# A nanobody against a PepSY domain-containing protein

The target was a PepSY domain-containing protein from Eubacteriales, possibly a single domain of it: MEKFFKAIEEKIRKSGYPGEVSGEEIYTEISDEAEDKEEGSYLFMKKQTDDIMFEYRVDILEDNINLATLTIYTAERKYFIDFDAE

The starting binder was a 120-residue nanobody: QVQLQESGGGLVQPGGSLRLSCAASGFTIRDYDMYWVRQAPEKGLEWVSTIEYGEGTTYYKDSVKGRFTVSRDNAKNTLYLQMNSLKPEDAAQYYCATKMYDYNNIHKYRGQGTQVTVSS

Predicted structure:
């Protein structure tokens, strides 16, 4: 379990985003947001601080939740992470 | 292949007890958070209890706290829900479930459920 949390965190770090992120919190948030939702593609917005916003693109299927992308908006720039890209 | 099979449901009088079992295969139950959820007729799924992976910290929905106990037997790869002091509102189809993480995917698994009926 923890190795996948770290893999998500490492992908975000490689985008150049300098902040700390928790893979566990990301998975928990996405799972909670997807609860009771129909299948489909969704954008979930989560404010981190007054200046930092996370935008998750999530594909929800019957038995699977896929985190497709994360866009991090900061005061200076945005960071884009495509988790489906290798 | 991941499989979950619930058993132990049945008909019981108010105040009675039942013990549900969930036999797991295809994975080691100790390594995953395990959940009990339930669904009454014409209602959505309702979370009942969680036992965390590893040391097994347990959590309960307030309405069942003190009456239900979740546990597992790692040697038998089986999850249990001991239900005491059953009330009519506990009648439901009970499912055991887990979530598995695979990089950027969350895979959800649950069994077909076992029915608990509470009537006088």
């Amino acid at each position: 379990m923890e190795k996948f949390f770290k893999a998500i965190e490492e992908k975000i770090r490689k985008s150049g985003y300098p902040g700390e992120v928790s893979g566990e919190e990301i998975y928990t948030e996405i799972s909670d947001e997807a609860e009771d939702k129909e299948e489909g593609s969704y954008l979930f917005m989560k404010k981190q601080t007054d200046d930092i916003m996370f935008e998750y693109r999530v594909d929800i299927l019957e038995d699977n939740i896929n985190l497709a992308t994360l866009t991090i908006y900061t005061a200076e720039r945005k960071y884009f992470i495509d988790f489906d890209a290798e | 292949q991941v499989q979950l099979q619930e058993s132990g449901g049945g008909l019981v009088q108010p105040g009675g007890s039942l013990r549900l079992s969930c036999a797991a295969s295809g994975f080691t139950i100790r390594d995953y958070d395990m959940y009990w959820v339930r669904q009454a007729p014409e209602k959505g799924l309702e979370w009942v209890s969680t036992i965390e992976y590893g040391e097994g910290t347990t959590y309960y929905k307030d309405s069942v706290k003190g009456r239900f106990t979740v546990s597992r037997d790692n040697a038998k790869n089986t999850l249990y829900l001991q239900m005491n002091s059953l009330k009519p509102e506990d009648a439901a189809q009970y499912y055991c479930a887990t979530k598995m993480y695979d990089y950027n995917n969350i895979h959800k698994y649950r069994g077909q459920g076992t029915q608990v009926t509470v009537s006088s």

The site spanned helical target residues, including Phe4, Ala7, Ile8, Lys11 and Tyr27, a strand from Asn64 to Leu67, and Phe83 in a loop. The nanobody approached it mainly through CDR3, its third binding loop. All structures and binding changes were computed, and none was checked by experiment.

Numbering is sequential along each chain and follows no antibody scheme. Every mutation was made in the binder, on the current lead, meaning the best design so far.

## CDR3 between the helices and the strand

The first variant, p.Asn104Tyr, replaced a residue that packed against target Leu67 and Phe83 and hydrogen-bonded to Leu67 and Asp84. The predicted effect was weaker binding. Tyrosine reached target Ile8 but lost the Asp84 bond, while binder Tyr103 left target Phe83, suggesting that the neighbouring rings competed for space here.

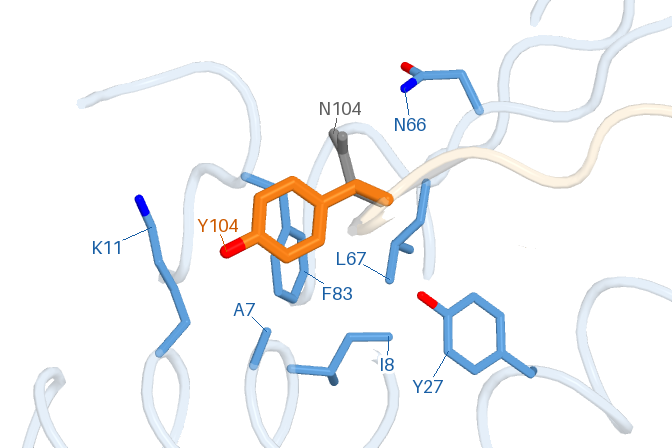
Position 104 is shown for p.Asn104Tyr, with the old side chain gray, the new one orange, and target residues including Ile8, Leu67 and Phe83 blue. These views use one predicted model apiece and draw its polar contacts as dashes; the description keeps to bonds found in a majority of the models.

Next, p.Glu52Lys changed a residue with no stable contact, and p.Tyr103Phe altered a ring lying against target Ala7, Ile8 and Phe83. Together they brought a predicted improvement in binding, and the variant became the current lead. Phe103 kept those contacts and added target Lys11. Dropping the hydroxyl may have suited this largely nonpolar patch, although neither mutation was tested alone.

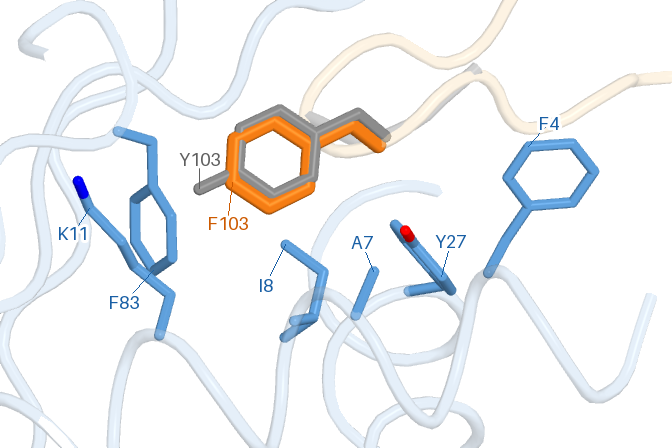
The p.Tyr103Phe mutation is shown beside target Ala7, Ile8, Lys11 and Phe83.

The combination p.Asp31Ala, p.Phe103Trp and p.Asn104Leu changed residues that respectively grazed target Met1, covered the Ile8 patch and bonded to Leu67 and Asp84. This variant was predicted to bind far less strongly than the current lead. It could not be placed reliably, so no contacts explained the decline.

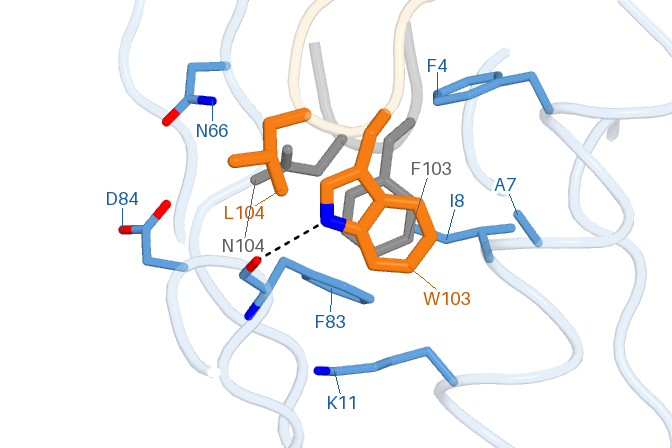
Mutations p.Asn104Leu and p.Phe103Trp appear with target Ile8, Phe83 and Asp84.

The p.Asn104Tyr mutation returned, now beside binder Phe103, again replacing the partner of target Leu67 and Asp84. The computed verdict was a much worse binder. Tyr104 settled against target Ile8 and Phe83, while Phe103 lost both, along with Lys11. One ring apparently displaced the other without adequate compensation.

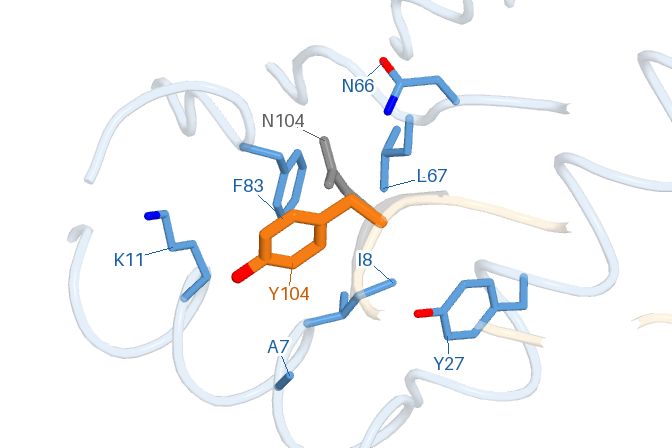
The p.Asn104Tyr mutation is shown among target Ile8, Lys11, Leu67 and Phe83.

Another variant combined p.Tyr53Thr, p.Tyr101Ala, p.Phe103Leu and p.Ile106Gly. On the target, Tyr53 had touched Met1 and Glu24; Tyr101, Met1, Phe4, Phe5 and Tyr27; Phe103, the Ile8 patch; and Ile106, Tyr27 and Ile65. Introducing the set sharply lowered predicted affinity. No dependable complex emerged, perhaps because so much nonpolar surface was removed at once.

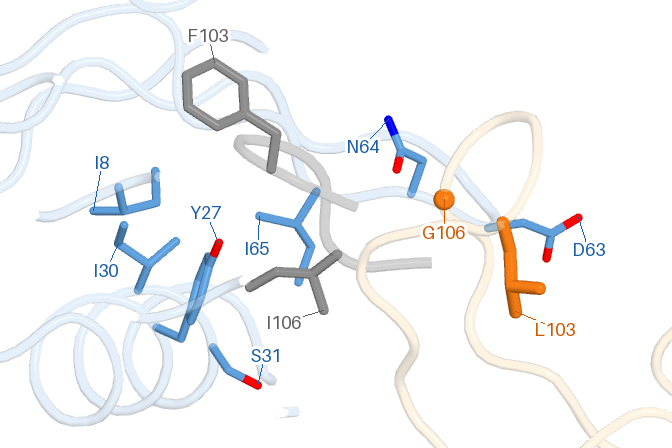
Mutations p.Phe103Leu and p.Ile106Gly are overlaid on the earlier design's pose, near target Ile8, Tyr27 and Ile65.

Alone, p.Tyr101Val shortened the side chain resting on target Met1, Phe4, Phe5 and Tyr27. The binder carrying it roughly matched the current lead in modelled binding and was not kept. Valine retained only Tyr27, and binder Phe103 lost its backbone bond to that residue. The wider reach of the ring therefore seemed dispensable.

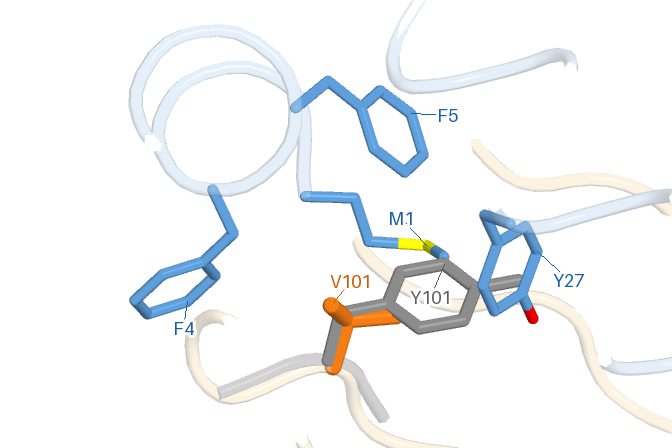
The p.Tyr101Val mutation appears with target Met1, Phe4, Phe5 and Tyr27.

Mutations p.Tyr101Phe, p.Phe103Leu and p.Asn105Ser changed both rings facing the target helices and an asparagine bonded to target Asn64 and Asn66. Their expected effect was much weaker binding. With no trustworthy structure, the cause stayed unresolved, although both variants containing Leu103 had now fared badly.

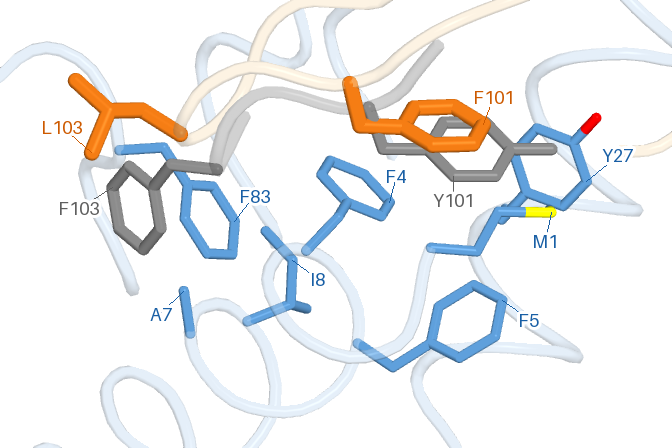
Mutations p.Tyr101Phe and p.Phe103Leu are shown near target Phe4, Phe5, Ile8 and Tyr27.

The pair p.Asp102Asn and p.Asn104Asp moved a negative charge from a position that grazed target Phe4 to one bonded to Leu67 and Asp84. What followed was a steep decline in predicted binding. No convincing pose was found, but repulsion from target Asp84 was a plausible cause.

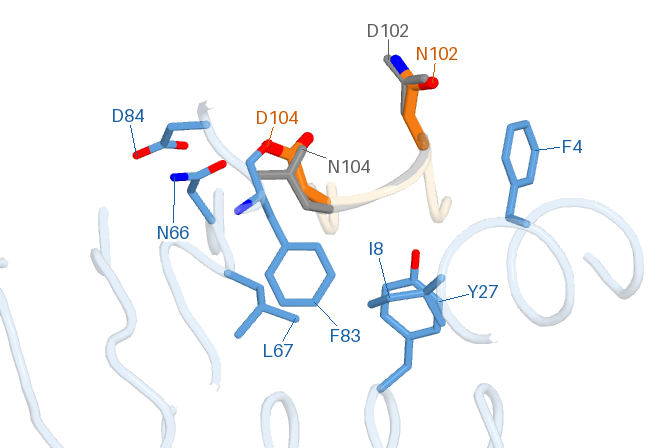
Mutations p.Asn104Asp and p.Asp102Asn appear with target Phe4, Leu67 and Asp84.

With p.Phe103Glu, an acid replaced the ring on target Ala7, Ile8, Lys11 and Phe83. The variant was computed to bind less strongly than the current lead. Glutamate formed a salt bridge with Lys11 but left the other three, suggesting that the charge pair could not repay the lost nonpolar packing.

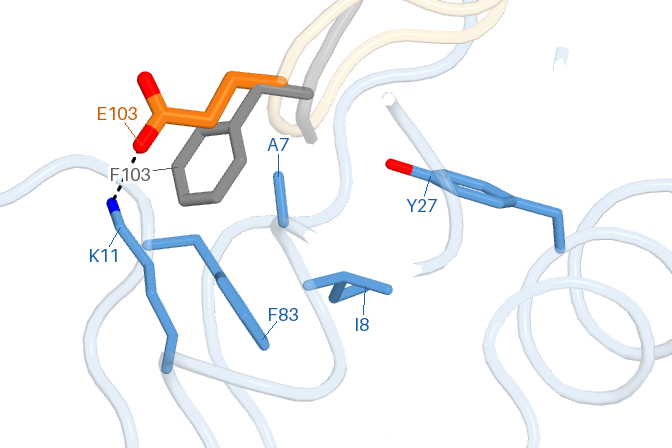
The p.Phe103Glu mutation is shown beside target Ala7, Ile8, Lys11 and Phe83.

Then p.Asn104Asp was tested alone, at the residue bonded to target Leu67 and Asp84. This was predicted to be a far worse binder, and it had no reliable pose. Aspartate resembles asparagine in shape, so the likely costs were losing a side-chain hydrogen-bond donor and placing an acid near Asp84.

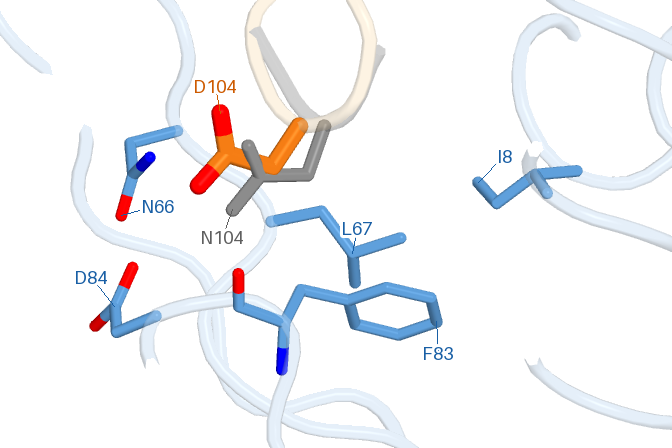
The p.Asn104Asp mutation appears with target Leu67, Phe83 and Asp84.

Its former companion, p.Asp102Asn, neutralized the residue that brushed target Phe4. Introducing it left predicted affinity about the same, and it was not carried forward. The contact remained marginal, pointing to Asp104 as the source of the pair's decline.

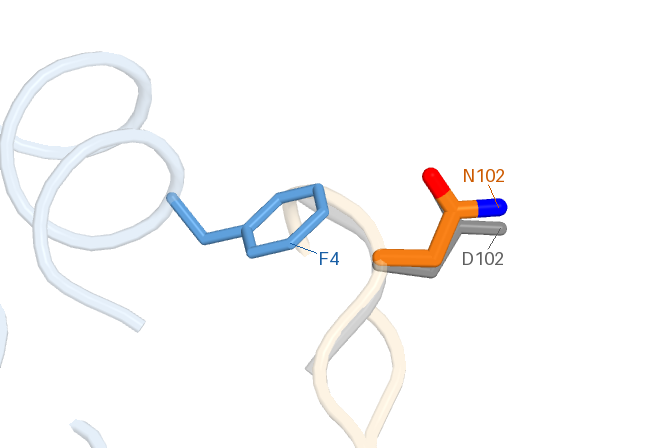
The p.Asp102Asn mutation is shown near target Phe4.

## The loop tip near target Phe83 and Asp84

A further variant carried p.Tyr53Lys, p.Asn104Arg and p.Asn105Ser. The old residues had respectively contacted target Met1 and Glu24; Leu67, Phe83 and Asp84; and Asn64 and Asn66. This binder outperformed the current lead in predicted binding and replaced it. Arg104 kept the Leu67 bonds, formed a salt bridge with Asp84 and bonded through its backbone to target Tyr27. Ser105 bonded to Asn66, while Lys53 had no lasting partner. Charge pairing may have helped, but the credit belonged to the set.

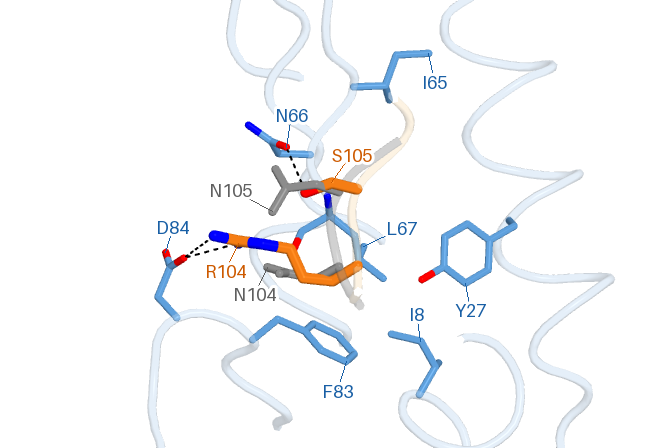
Mutations p.Asn104Arg and p.Asn105Ser appear with target Tyr27, Asn66, Leu67 and Asp84.

Next, p.Arg104Tyr replaced the arginine that paired with target Asp84 and lay against Leu67 and Phe83. The predicted effect was stronger binding, making this the current lead. Tyr104 kept the backbone bonds and covered target Ala7, Ile8, Lys11 and Phe83, while binder Phe103 now rested on target Lys3, Phe4 and Ala7. Tyrosine had twice been unfavourable here, but this time the rings apparently shared the helix. The smaller neighbour Ser105 might have allowed this, although binder position 53 also differed.

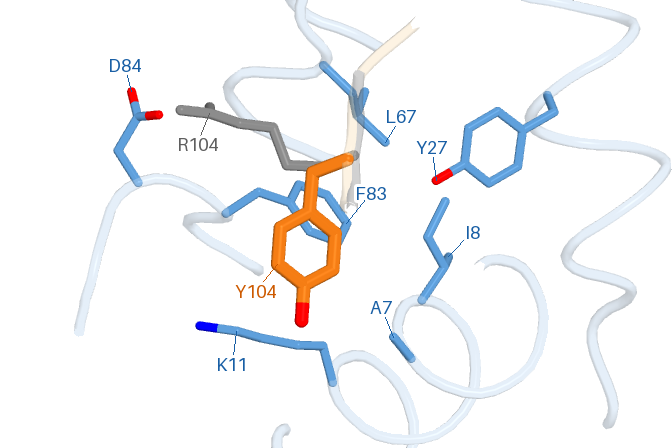
The p.Arg104Tyr mutation is shown among target Ala7, Ile8, Lys11, Phe83 and Asp84.

Mutations p.Asp102Glu, p.Tyr104Leu, p.Ser105Asn and p.Ile106Tyr changed residues whose target partners included Tyr27, Ile8, Asn66 and Ile65, respectively. The result was a large predicted decline in binding, with no credible pose. Losing the ring at 104 or crowding position 106 could have contributed, but neither was isolated.

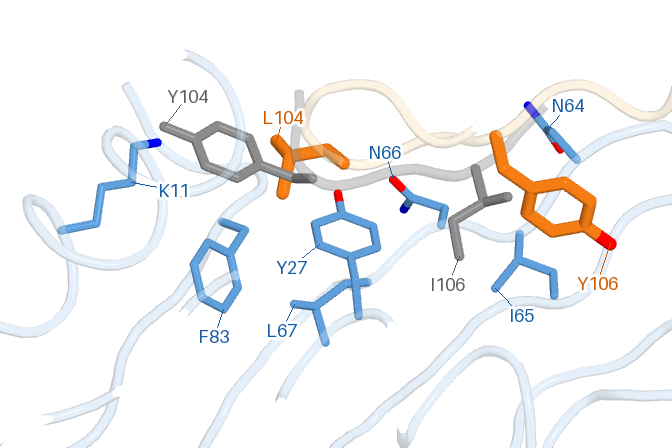
Mutations p.Tyr104Leu and p.Ile106Tyr appear with target Lys11, Tyr27, Ile65 and Phe83.

## CDR3 and its flanks

The p.Lys108Asn mutation shortened a residue that lay along target Asp63, Asn64 and Ile65 and bonded to the backbones of Leu61, Glu62 and Asp63. The variant was expected to bind less strongly than the current lead. Asparagine held only Asp63, presumably because it lacked lysine's reach.

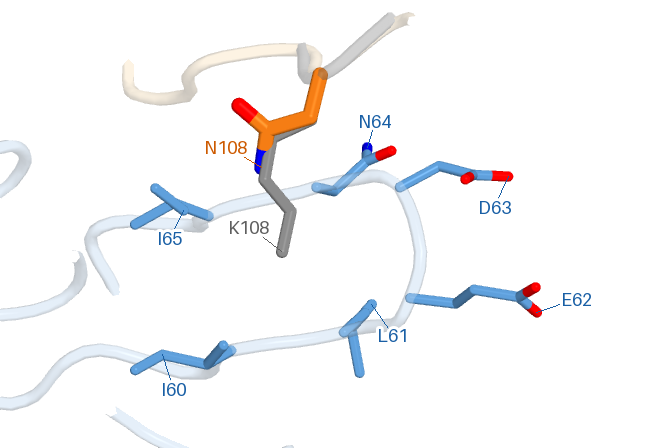
The p.Lys108Asn mutation is shown beside target Ile60 through Ile65.

With p.Tyr101Leu, a branched side chain replaced the ring on target Met1, Phe4, Phe5 and Tyr27. The prediction was a much worse binder. Leucine kept those partners and added Ile8, but binder Asp102 lost its backbone bond to target Tyr27, and binder Phe103 left target Lys3 and Ala7. Since valine had been tolerated earlier, disturbance of the loop seemed a better explanation than loss of aromaticity.

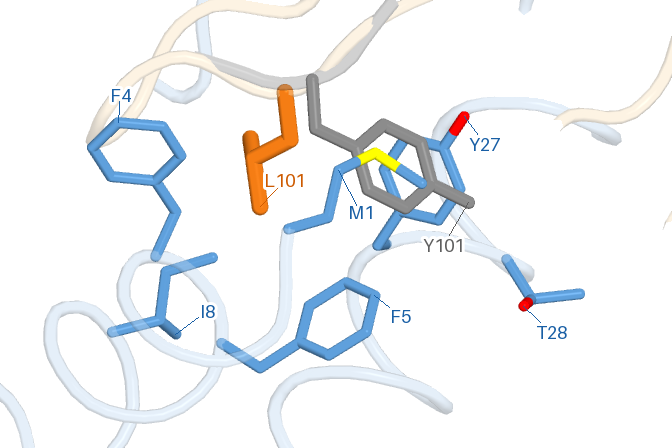
The p.Tyr101Leu mutation appears with target Met1, Phe4, Phe5, Ile8 and Tyr27.

The pair p.Phe103Tyr and p.Tyr104Gly changed the rings spanning the target helix from Lys3 to Lys11. Introducing them lowered computed affinity. Gly104 preserved the backbone bonds, and Tyr103 took up target Ala7, Ile8 and Phe83. One ring probably could not replace the packing of two.

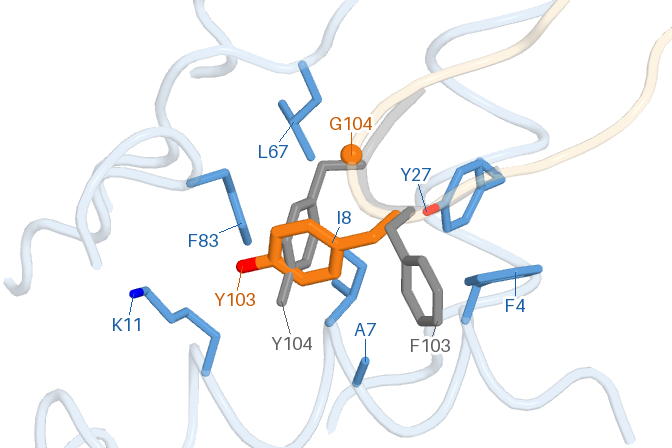
Mutations p.Tyr104Gly and p.Phe103Tyr are shown near target Ala7, Ile8, Lys11 and Phe83.

Then came p.Lys99Arg, p.Tyr101Phe, p.Asp102Glu and p.His107Arg. On the target, Lys99 had engaged Ser31 and Glu35; Tyr101, the Phe5 patch; Asp102, Tyr27; and His107, Asn64. This binder was predicted to outperform the current lead and took its place. Arg99 bonded to the backbone of target Ser31 and touched Ile65, Phe101 lost target Phe4, Glu102 kept its backbone bond, and Arg107 made only glancing contact. Binder Tyr35 and Trp47 now met target Glu35. The broader interface may have outweighed the approach of binder Asp33 to the like-charged target Asp32, though no single mutation could be credited.

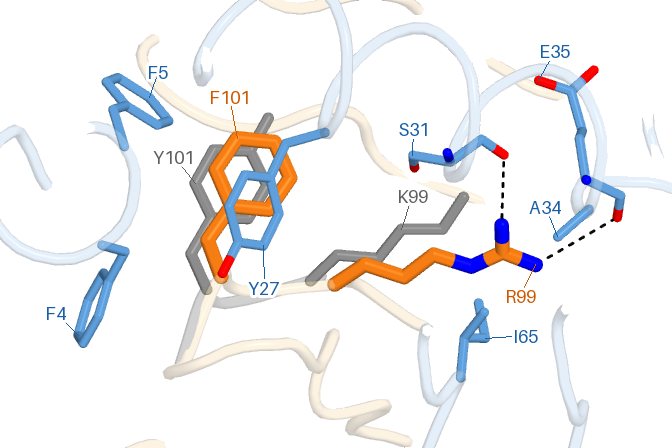
Mutations p.Tyr101Phe and p.Lys99Arg appear with target Phe5, Tyr27, Ser31, Glu35 and Ile65.

Mutations p.Asp33Pro, p.Phe103Met and p.Tyr104Asp replaced the acid near target Asp32 and both rings around target Ala7. The predicted effect was far weaker binding. No reliable structure was obtained, but the result fitted the earlier declines with aspartate at 104.

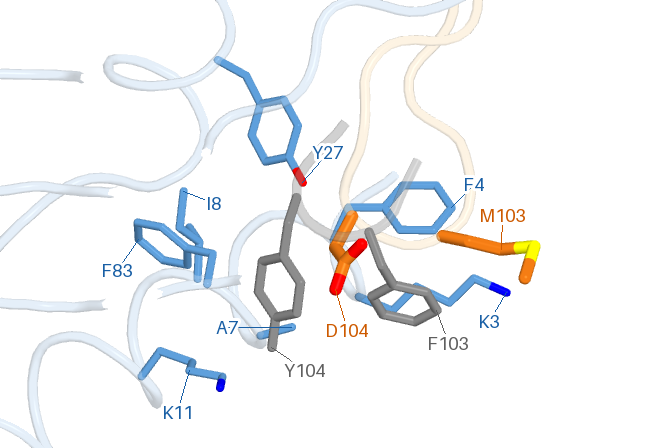
Mutations p.Tyr104Asp and p.Phe103Met are overlaid on the earlier design's pose, near target Phe4, Ala7, Ile8 and Phe83.

## The whole interface

The best design carried p.Glu52Lys, p.Tyr53Lys, p.Lys99Arg, p.Tyr101Phe, p.Asp102Glu, p.Tyr103Phe, p.Asn104Tyr, p.Asn105Ser and p.His107Arg: QVQLQESGGGLVQPGGSLRLSCAASGFTIRDYDMYWVRQAPEKGLEWVSTIKKGEGTTYYKDSVKGRFTVSRDNAKNTLYLQMNSLKPEDAAQYYCATRMFEFYSIRKYRGQGTQVTVSS

It was predicted to bind far better than the start. Its confidently modelled interface included salt bridges from binder Lys52 to target Asp32 and from binder Arg110 to target Glu62.

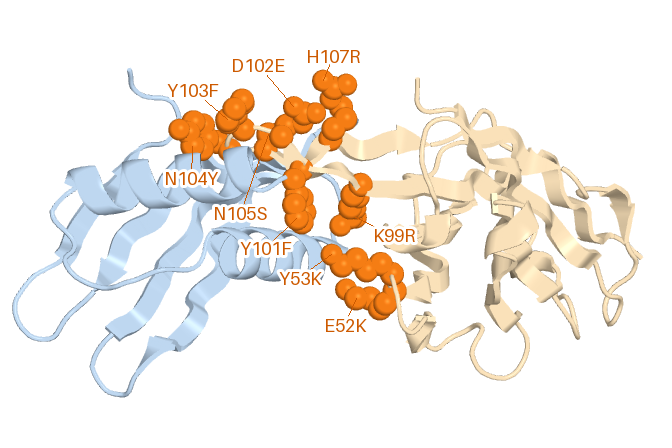
The final complex shows the target in pale blue, the binder in pale orange, and side chains differing from the start as orange spheres.

The predictions favoured a CDR3 whose backbone at 104, 106 and 108 bonded to target Leu67, Ile65 and Asp63, with nonpolar side chains covering the helices. They preferred Phe103 with Tyr104, but that tyrosine helped only in a background containing Ser105 and Lys53. Lysine's length appeared useful at 108, and every lead kept Ile106 against target Tyr27 and Ile65, although it was never varied alone. Position 102 was permissive, while 101 accommodated tyrosine, phenylalanine or, in an earlier lead, valine. The predictions argued against acids at 103 or 104, leucine at 101, and new contacts that displaced a neighbour without leaving it another surface to cover.